# Tuning a minibinder against an archaeal P-II nitrogen regulator

The target, an archaeal P-II family nitrogen regulator: MKRIEAVFRAEKKWDVTDALTNNGVPYTVFQVEGIGKQLGEKDVGENYFKFSTLPKAMVVCYVEDDSVDSVQKTIADAARTGKRGDGIIVASDVFEAQRIRTSENL

The starting design, an 84-residue minibinder: GEEEEARAQARLERAQEAAAEFSAEVERELGWRIFAELELDEDNEIFVDMVIVPAQPSPGNQVPREDALKVAEEMIEALAEAAQ

Folding the sequences together gives this model.
């Protein structure tokens, strides 16, 4: 089992969640804050660390190992605009998962 | 040209490695995860876009804004050093 975490543009929230729903993939979704900075920007005085901030959306999915590629593609296709700041998808191992209702291992 | 773009790409790769190392340290020390996207702009300068959340994020459990900005500042300093 893998945990998939994706951070993407807030305006793509419904596109992503609709795509996940249409593919039968359970998810958790919430808004987070993106923090942006131009690294090579020349600053004077106190403005050197001025950040740009904008809302992002985040989804978390727990998927079978053989579904990781399919779910990642579903999210990426729904979130993509082709411009900088489209976001990232991270997959990680799940050590243990259990259904709360039955205590069965997943 | 291709040589100038290759040097910019090498700087980006060093910054990406530093971002991964910094993020791993923050997660280990503070229990926060950093989702950082680094890209070259049209001037071959690095733009960083990041999100900082608790390791197990939920709608009611966010990193306080002031703390997130402080961690972001420290990350930017590390990336700038690595990208030199």
């Amino acid at each position: 089992m893998k945990r998939i975490e994706a951070v993407f543009r807030a305006e793509k929230k419904w596109d992503v969640t609709d795509a996940l729903t249409n593919n039968g993939v359970p998810y958790t979704v919430f808004q987070v804050e993106g923090i942006g900075k131009q690294l090579g920007e020349k600053d004077v005085g106190e403005n050197y660390f001025k950040f740009s901030t904008l809302p992002k959306a985040m989804v978390v999915c727990y998927v079978e190992d053989d579904s990781v590629d399919s779910v990642q593609k579903t999210i990426a296709d729904a979130a993509r605009t082709g411009k900088r700041g489209d976001g990232i998808i991270v997959a990680s191992d799940v050590f243990e998962a259990q259904r709360i209702r039955t205590s069965e291992n997943l | 040209g291709e040589e100038e773009e290759a040097r910019a790409q090498a700087r980006l790769e060093r910054a990406q490695e530093a971002a991964a190392e910094f993020s791993a340290e923050v997660e280990r020390e503070l229990g926060w995860r950093i989702f950082a996207e680094l890209e070259l702009d049209e001037d071959n300068e690095i733009f960083v876009d990041m999100v900082i959340v608790p390791a197990q994020p939920s709608p009611g459990n966010q990193v306080p804004r002031e703390d997130a900005l402080k961690v972001a500042e420290e990350m930017i300093e590390a990336l700038a050093e690595a990208a030199q």

The binder's second strand pairs, backbone to backbone, with target I35, K37 and L39. Its first strand crosses target V7, M58 and I88, while its second helix covers target I35, L39, F49 and F51. Charged target residues, including E5, E33, K56 and R84, dot the site.

Every structure and binding outcome here is predicted, and none is measured. Each design makes changes to the parent, the best binder so far.

## 1. What do E37D + A80E do?

On the binder's first strand, E37 hydrogen-bonds to the backbone of target G87 and touches I88. Helix residue A80 rests against target L39.

Result: The design ranks better and becomes the parent. D37 keeps only the I88 contact, while E80 holds on to target L39 and adds a hydrogen bond to the G40 backbone. That bond may explain the gain, though neither change is tested alone.

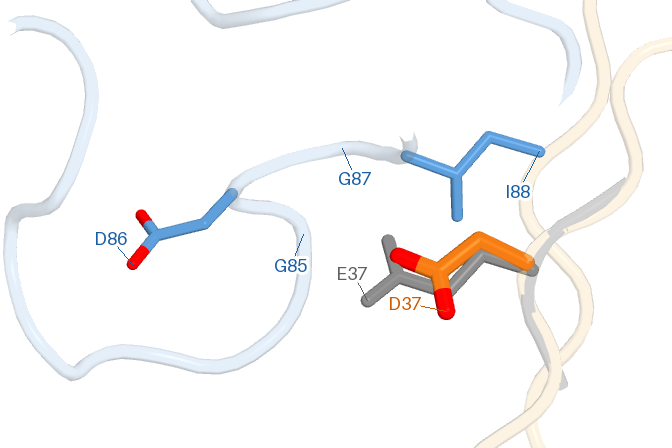
E37D near target G87 and I88, with the old side chain gray, the new one orange and target residues blue. Dashes in these pictures mark polar contacts in a single prediction; the text counts only contacts that most of the models share.

## 2. How do D37E + E45D + M50F + E73K fare?

Binder D37 touches target I88, and E45 meets target Q38. Strand residue M50 pairs with target I35, and helix residue E73 lies against target F49 and F51.

Result: Predicted affinity decreases sharply. E37 regains its bond to target G87, but D45 only grazes target Q38, K73 loses target F51, and binder L69 leaves target I35. The bulky F50 may disturb nearby packing.

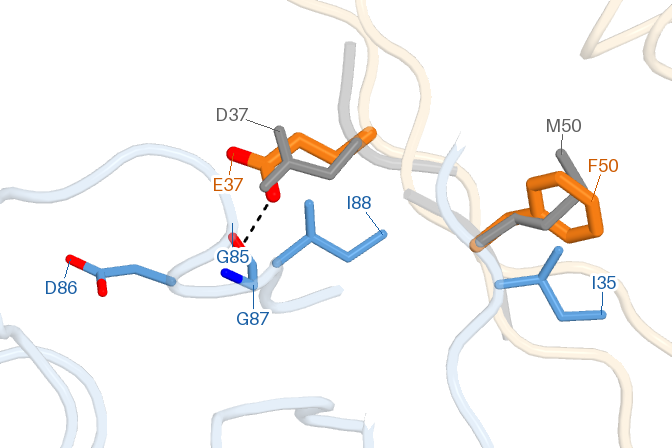
D37E and M50F with target I35 and G85 through I88.

## 3. What about A55D + E77Q?

Binder loop residue A55 hardly reaches target R3. On the helix, E77 leans on target F49.

Result: The pair is predicted to be neutral, and the parent stays. Contacts are unchanged, suggesting that position 77 needs no negative charge to sit against a ring.

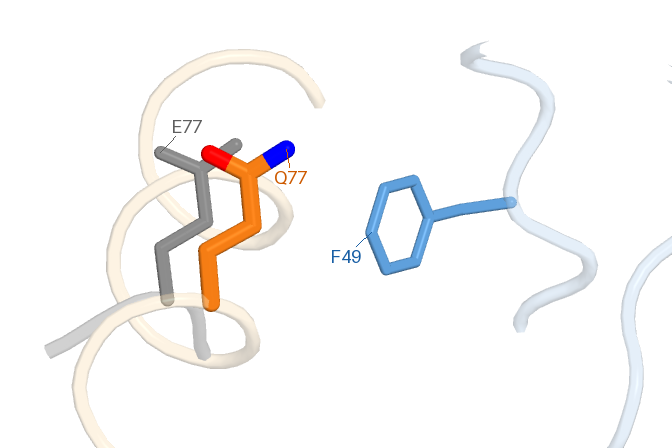
E77Q beside target F49.

## 4. Where do D41Q + E80F lead?

Binder D41, ending the first strand, hydrogen-bonds to target Q38. E80 touches target L39 and bonds to the G40 backbone.

Result: This is a much poorer predicted binder. Q41 touches target Q38 and R84, and F80 touches target L39 and G40, but both hydrogen bonds vanish. Added surface apparently cannot replace them.

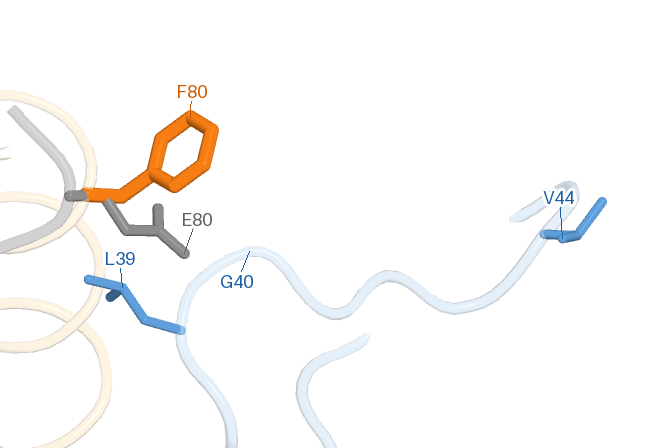
E80F with target L39, G40 and V44.

## 5. What follows from F35H + M50Y + V53M + A72D?

Binder F35 fills a largely hydrophobic patch formed by target E5, V7, M58, I88 and V90. M50 pairs with target I35, V53 touches target V32 and M58, and helix residue A72 meets target F51.

Result: The design ranks far worse. The pose shifts, and binder I46 loses its backbone pairing with target L39. H35 hydrogen-bonds to target E5 but abandons V7 and M58, while D72 brings charge against target I35. Polar groups in greasy places are plausible culprits.

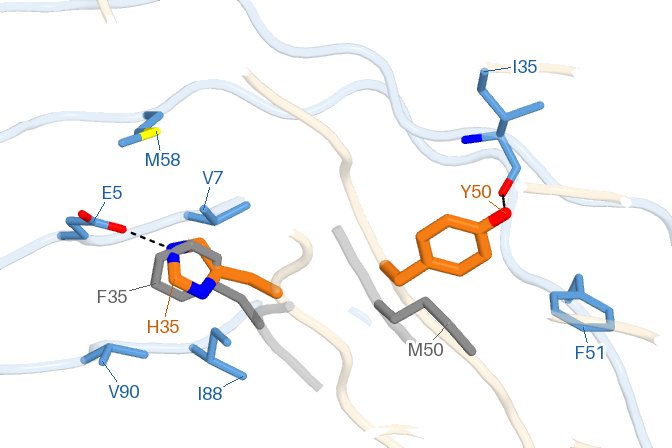
F35H and M50Y among target V7, I35, F51, M58 and I88.

## 6. How do L40D + P59H + A68N + A72D play out?

Binder L40 and A68 just brush target R84 and I35, respectively. Loop residue P59 sits on target F30, and A72 on target F51.

Result: The set is predicted to be strongly deleterious, with no reliable pose to inspect. A72D recurs from design 5, hinting that burying a carboxylate here is costly, though other changes accompany it both times.

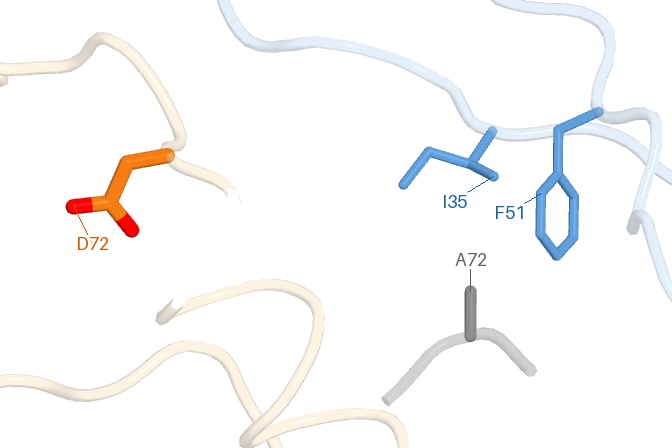
A72D overlaid on the parent's pose, with target I35 and F51.

## 7. What happens with F47D + Q62F?

Binder F47 lies along target G36, K37 and Q38. Loop residue Q62 hydrogen-bonds to the backbone of target Q31.

Result: Predicted affinity holds about level, so the parent stays. D47 hydrogen-bonds to target Q38 and forms a salt bridge with R84, while F62 finds no lasting partner. Gains and losses may cancel.

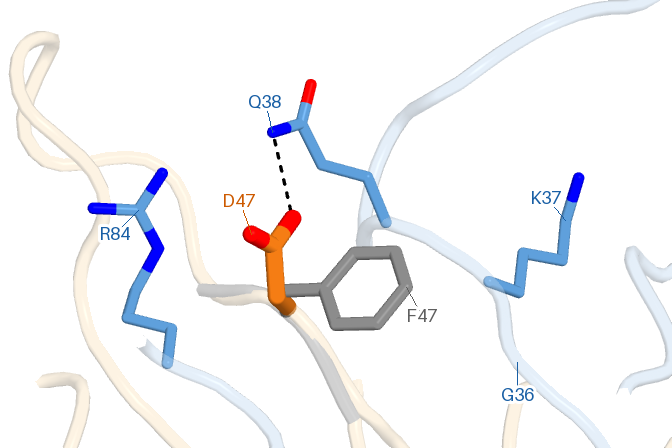
F47D with target G36, K37, Q38 and R84.

## 8. What comes of A68R + E77R?

Both positions are on the binder's second helix, where A68 skims target I35 and E77 touches target F49.

Result: The design outperforms the parent in silico and replaces it. R68 reaches target E33 for a salt bridge, and R77 stays against target F49. The new charge pair is the likelier cause, and the gain comes despite binder D41 losing its bond to target Q38.

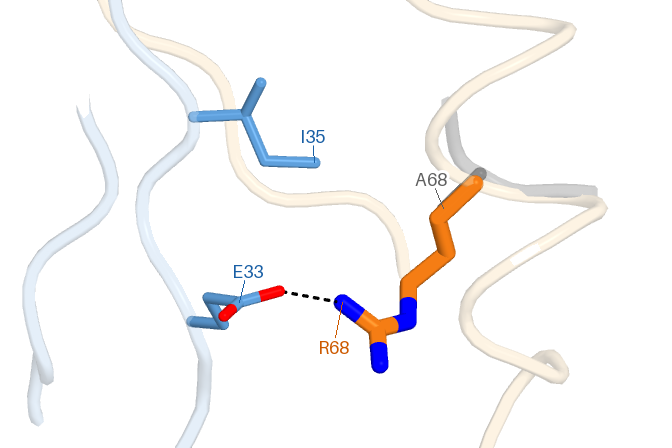
A68R with target E33 and I35.

## 9. How do F47W + D49E + M50I + I76V compare?

On the binder's second strand, F47 covers target G36 through Q38, D49 bonds to the target's I35 backbone and K56 side chain, and M50 pairs with target I35. Helix residue I76 nestles among target K37, L39, F49 and F51.

Result: Predicted affinity increases, making this the parent. W47 extends to target R84, and E49 keeps the salt bridge to target K56 while trading the I35 bond for contact with L54. I50 preserves the backbone pairing, and V76 keeps its neighbors. Binder D37 also bonds to target G87. Longer reach at 47 and 49 may help, but the credit cannot be divided.

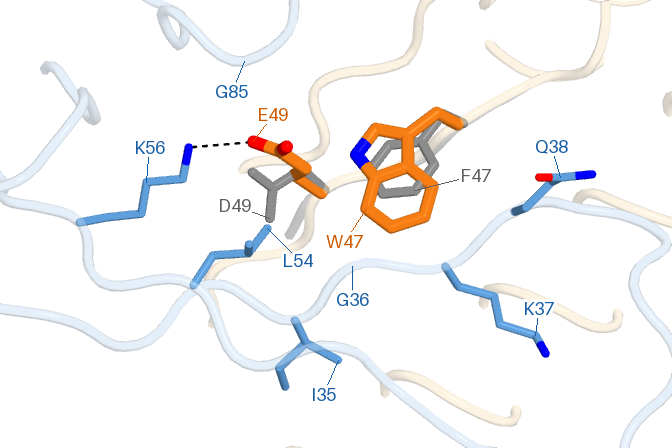
F47W and D49E with target I35 through Q38, L54 and K56.

## 10. What do A36Q + E39Y + I50E + L79F bring?

Binder A36 scarcely meets target I88, while E39 touches target R84 and bonds to the G85 backbone. I50 pairs with target I35, and helix residue L79 touches target L39.

Result: The design underperforms badly in silico. Y39 loses the hydrogen bond, and binder W47 slips off target R84. E50 keeps the pairing but puts an acid beside the target's hydrophobic I35, probably a poor match.

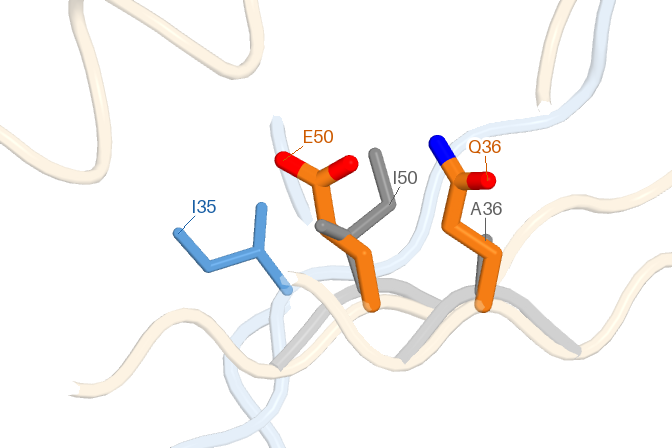
I50E and A36Q, with target I35.

## 11. Do R33K + L79F matter?

On the binder's first strand, R33 forms a salt bridge with target E5, close to the like-charged R3. L79 contacts target L39.

Result: The design ranks worse. K33 and F79 retain the same partners, so the contacts offer no clear explanation.

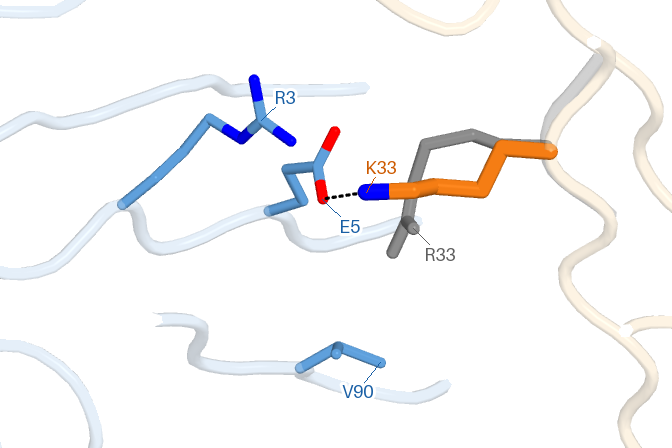
R33K with target R3, E5 and V90.

## 12. What is the effect of D37L + I46M + E73I + V76W?

Binder D37 bonds to target G87, and I46 pairs with target L39. E73 and V76 both lie against target F49 and F51.

Result: The design ranks about the same and is not kept. W76 adds a hydrogen bond to the target's K37 backbone, L37 loses the bond to target G87, and M46 and I73 keep their contacts. Position 76 seems to have room for bulk.

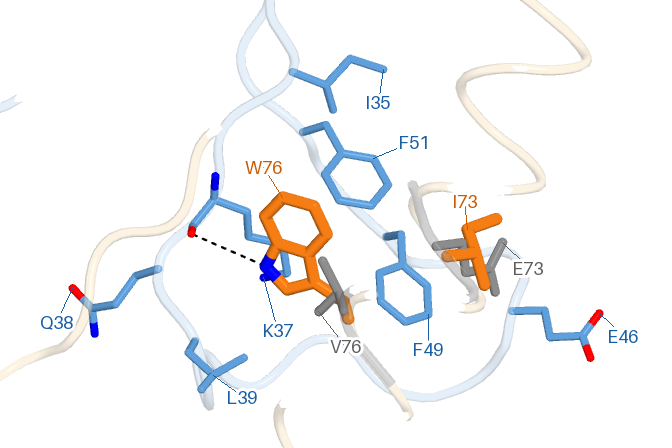
V76W and E73I with target I35, K37, L39, F49 and F51.

## 13. And R68T + L79M?

On the binder's helix, R68 forms a salt bridge with target E33, and L79 sits against target L39.

Result: This is a poorer predicted binder. M79 still meets target L39, but the short, uncharged T68 loses the bridge. Together with design 8, this suggests that arginine at 68 contributes.

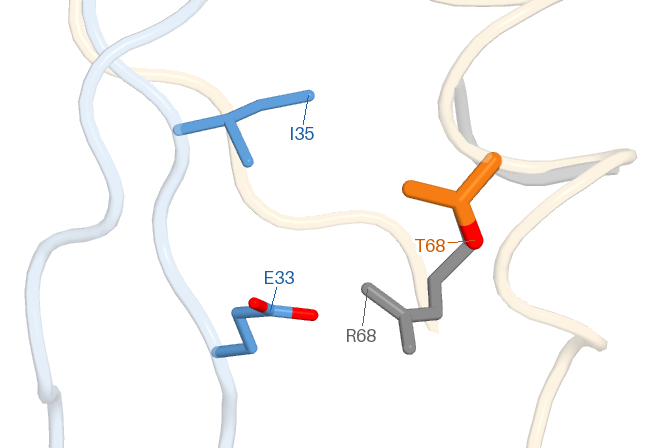
R68T with target E33 and I35.

## 14. How do E42M + E49R turn out?

Binder loop residue E42 makes a salt bridge with target R84, and strand residue E49 makes one with target K56.

Result: Predicted affinity drops steeply, and no trustworthy pose emerges. Both acids are gone, and R49 would face a positive lysine, so lost charge complementarity is the likely reason.

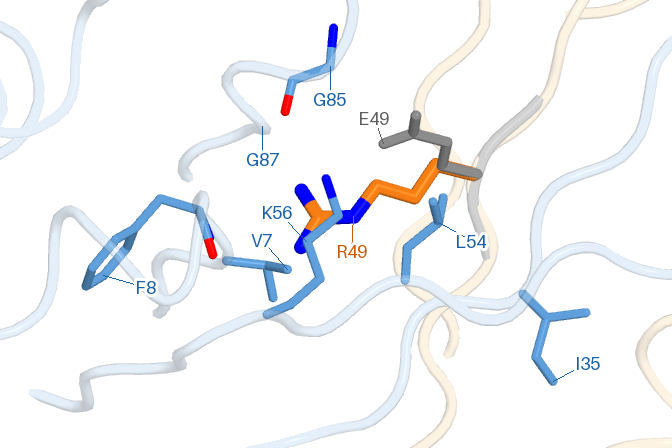
E49R overlaid on the parent's pose, with target I35, L54 and K56.

## 15. What do E39K + P59Y change?

Binder E39 lies against target R84 and hydrogen-bonds to the G85 backbone. P59 rests on target F30.

Result: The pair is predicted to be deleterious. K39 loses the bond and sets a positive charge beside target R84, while Y59 makes no consistent contact. Either could account for the decline.

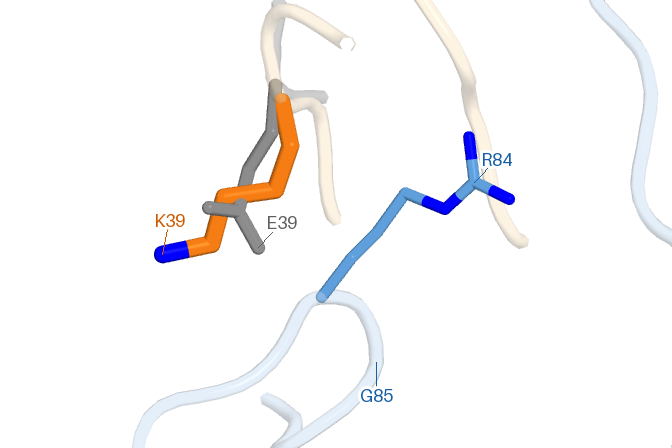
E39K with target R84 and G85.

## 16. Where do F35L + R77I land?

Binder F35 spans target E5, V7, M58, I88 and V90, and R77 touches target F49.

Result: The changes are predicted to be neutral, leaving the parent in place. L35 touches only target V7 and I88, and I77 stays on target F49. A smaller hydrophobic side chain may suffice at 35.

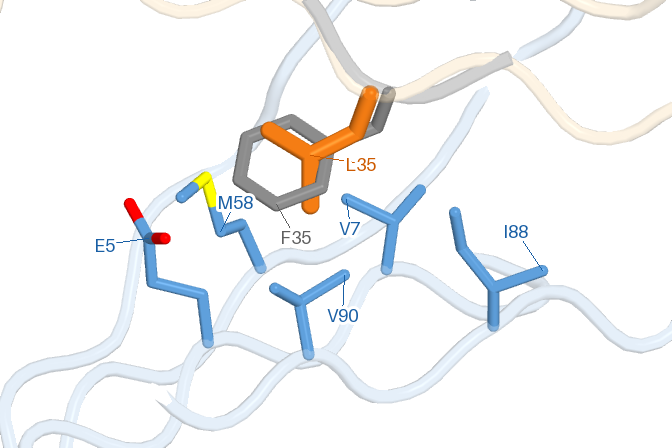
F35L among target E5, V7, M58, I88 and V90.

## 17. What happens with D37N + V51E?

Binder D37 bonds to the backbone of target G87. On the second strand, V51 sits against target V7 and V32.

Result: The design underperforms in silico. N37 loses the bond, and E51 touches target V7, G34 and K56 without forming a salt bridge. Since design 12 tolerates losing that bond, charge in the hydrophobic spot at 51 is the stronger suspect.

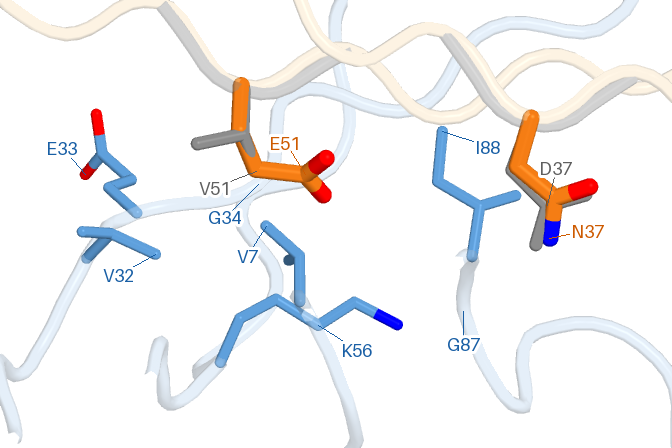
V51E and D37N with target V7, V32, G34, K56, G87 and I88.

## What this target wants

Design 9 is the overall best and a far better predicted binder than the start. It carries E37D + F47W + D49E + M50I + A68R + I76V + E77R + A80E.

Its sequence: GEEEEARAQARLERAQEAAAEFSAEVERELGWRIFADLELDEDNEIWVEIVIVPAQPSPGNQVPREDRLKVAEEMVRALEEAAQ

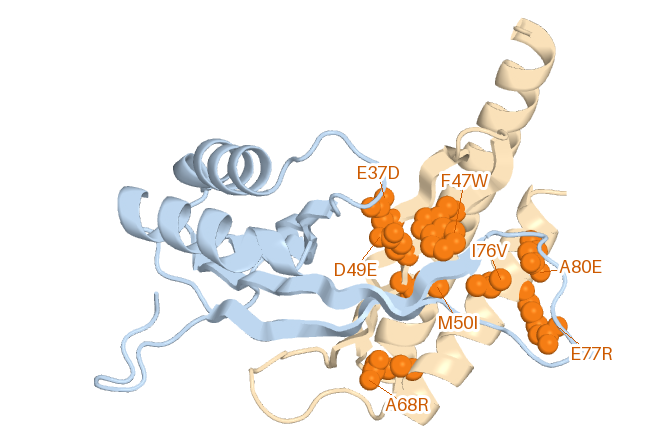
The final complex, with the target pale blue, the binder pale orange and side chains that differ from the start as orange spheres.

The predictions favor an intact strand pairing between binder positions 46, 48 and 50 and target L39, K37 and I35. Around it they favor hydrophobic side chains: phenylalanine or leucine at binder 35, isoleucine at 50, valine at 51, alanine at 72 and leucine at 79. Binder positions 47, 76 and 77 appear more permissive.

At the rim, they favor matched charges: binder R33 with target E5, binder R65 and R68 with target E33, binder E49 with target K56, and binder E42 with target R84. Glutamates at binder 39 and 80 add hydrogen bonds to the target backbone.

Most of these preferences are inferred from combined changes. With that caveat, the predictions argue against acids at binder 50, 51 and 72, aromatic rings at 50, 79 and 80, and positive charges at 39 and 49, where the target is already positive.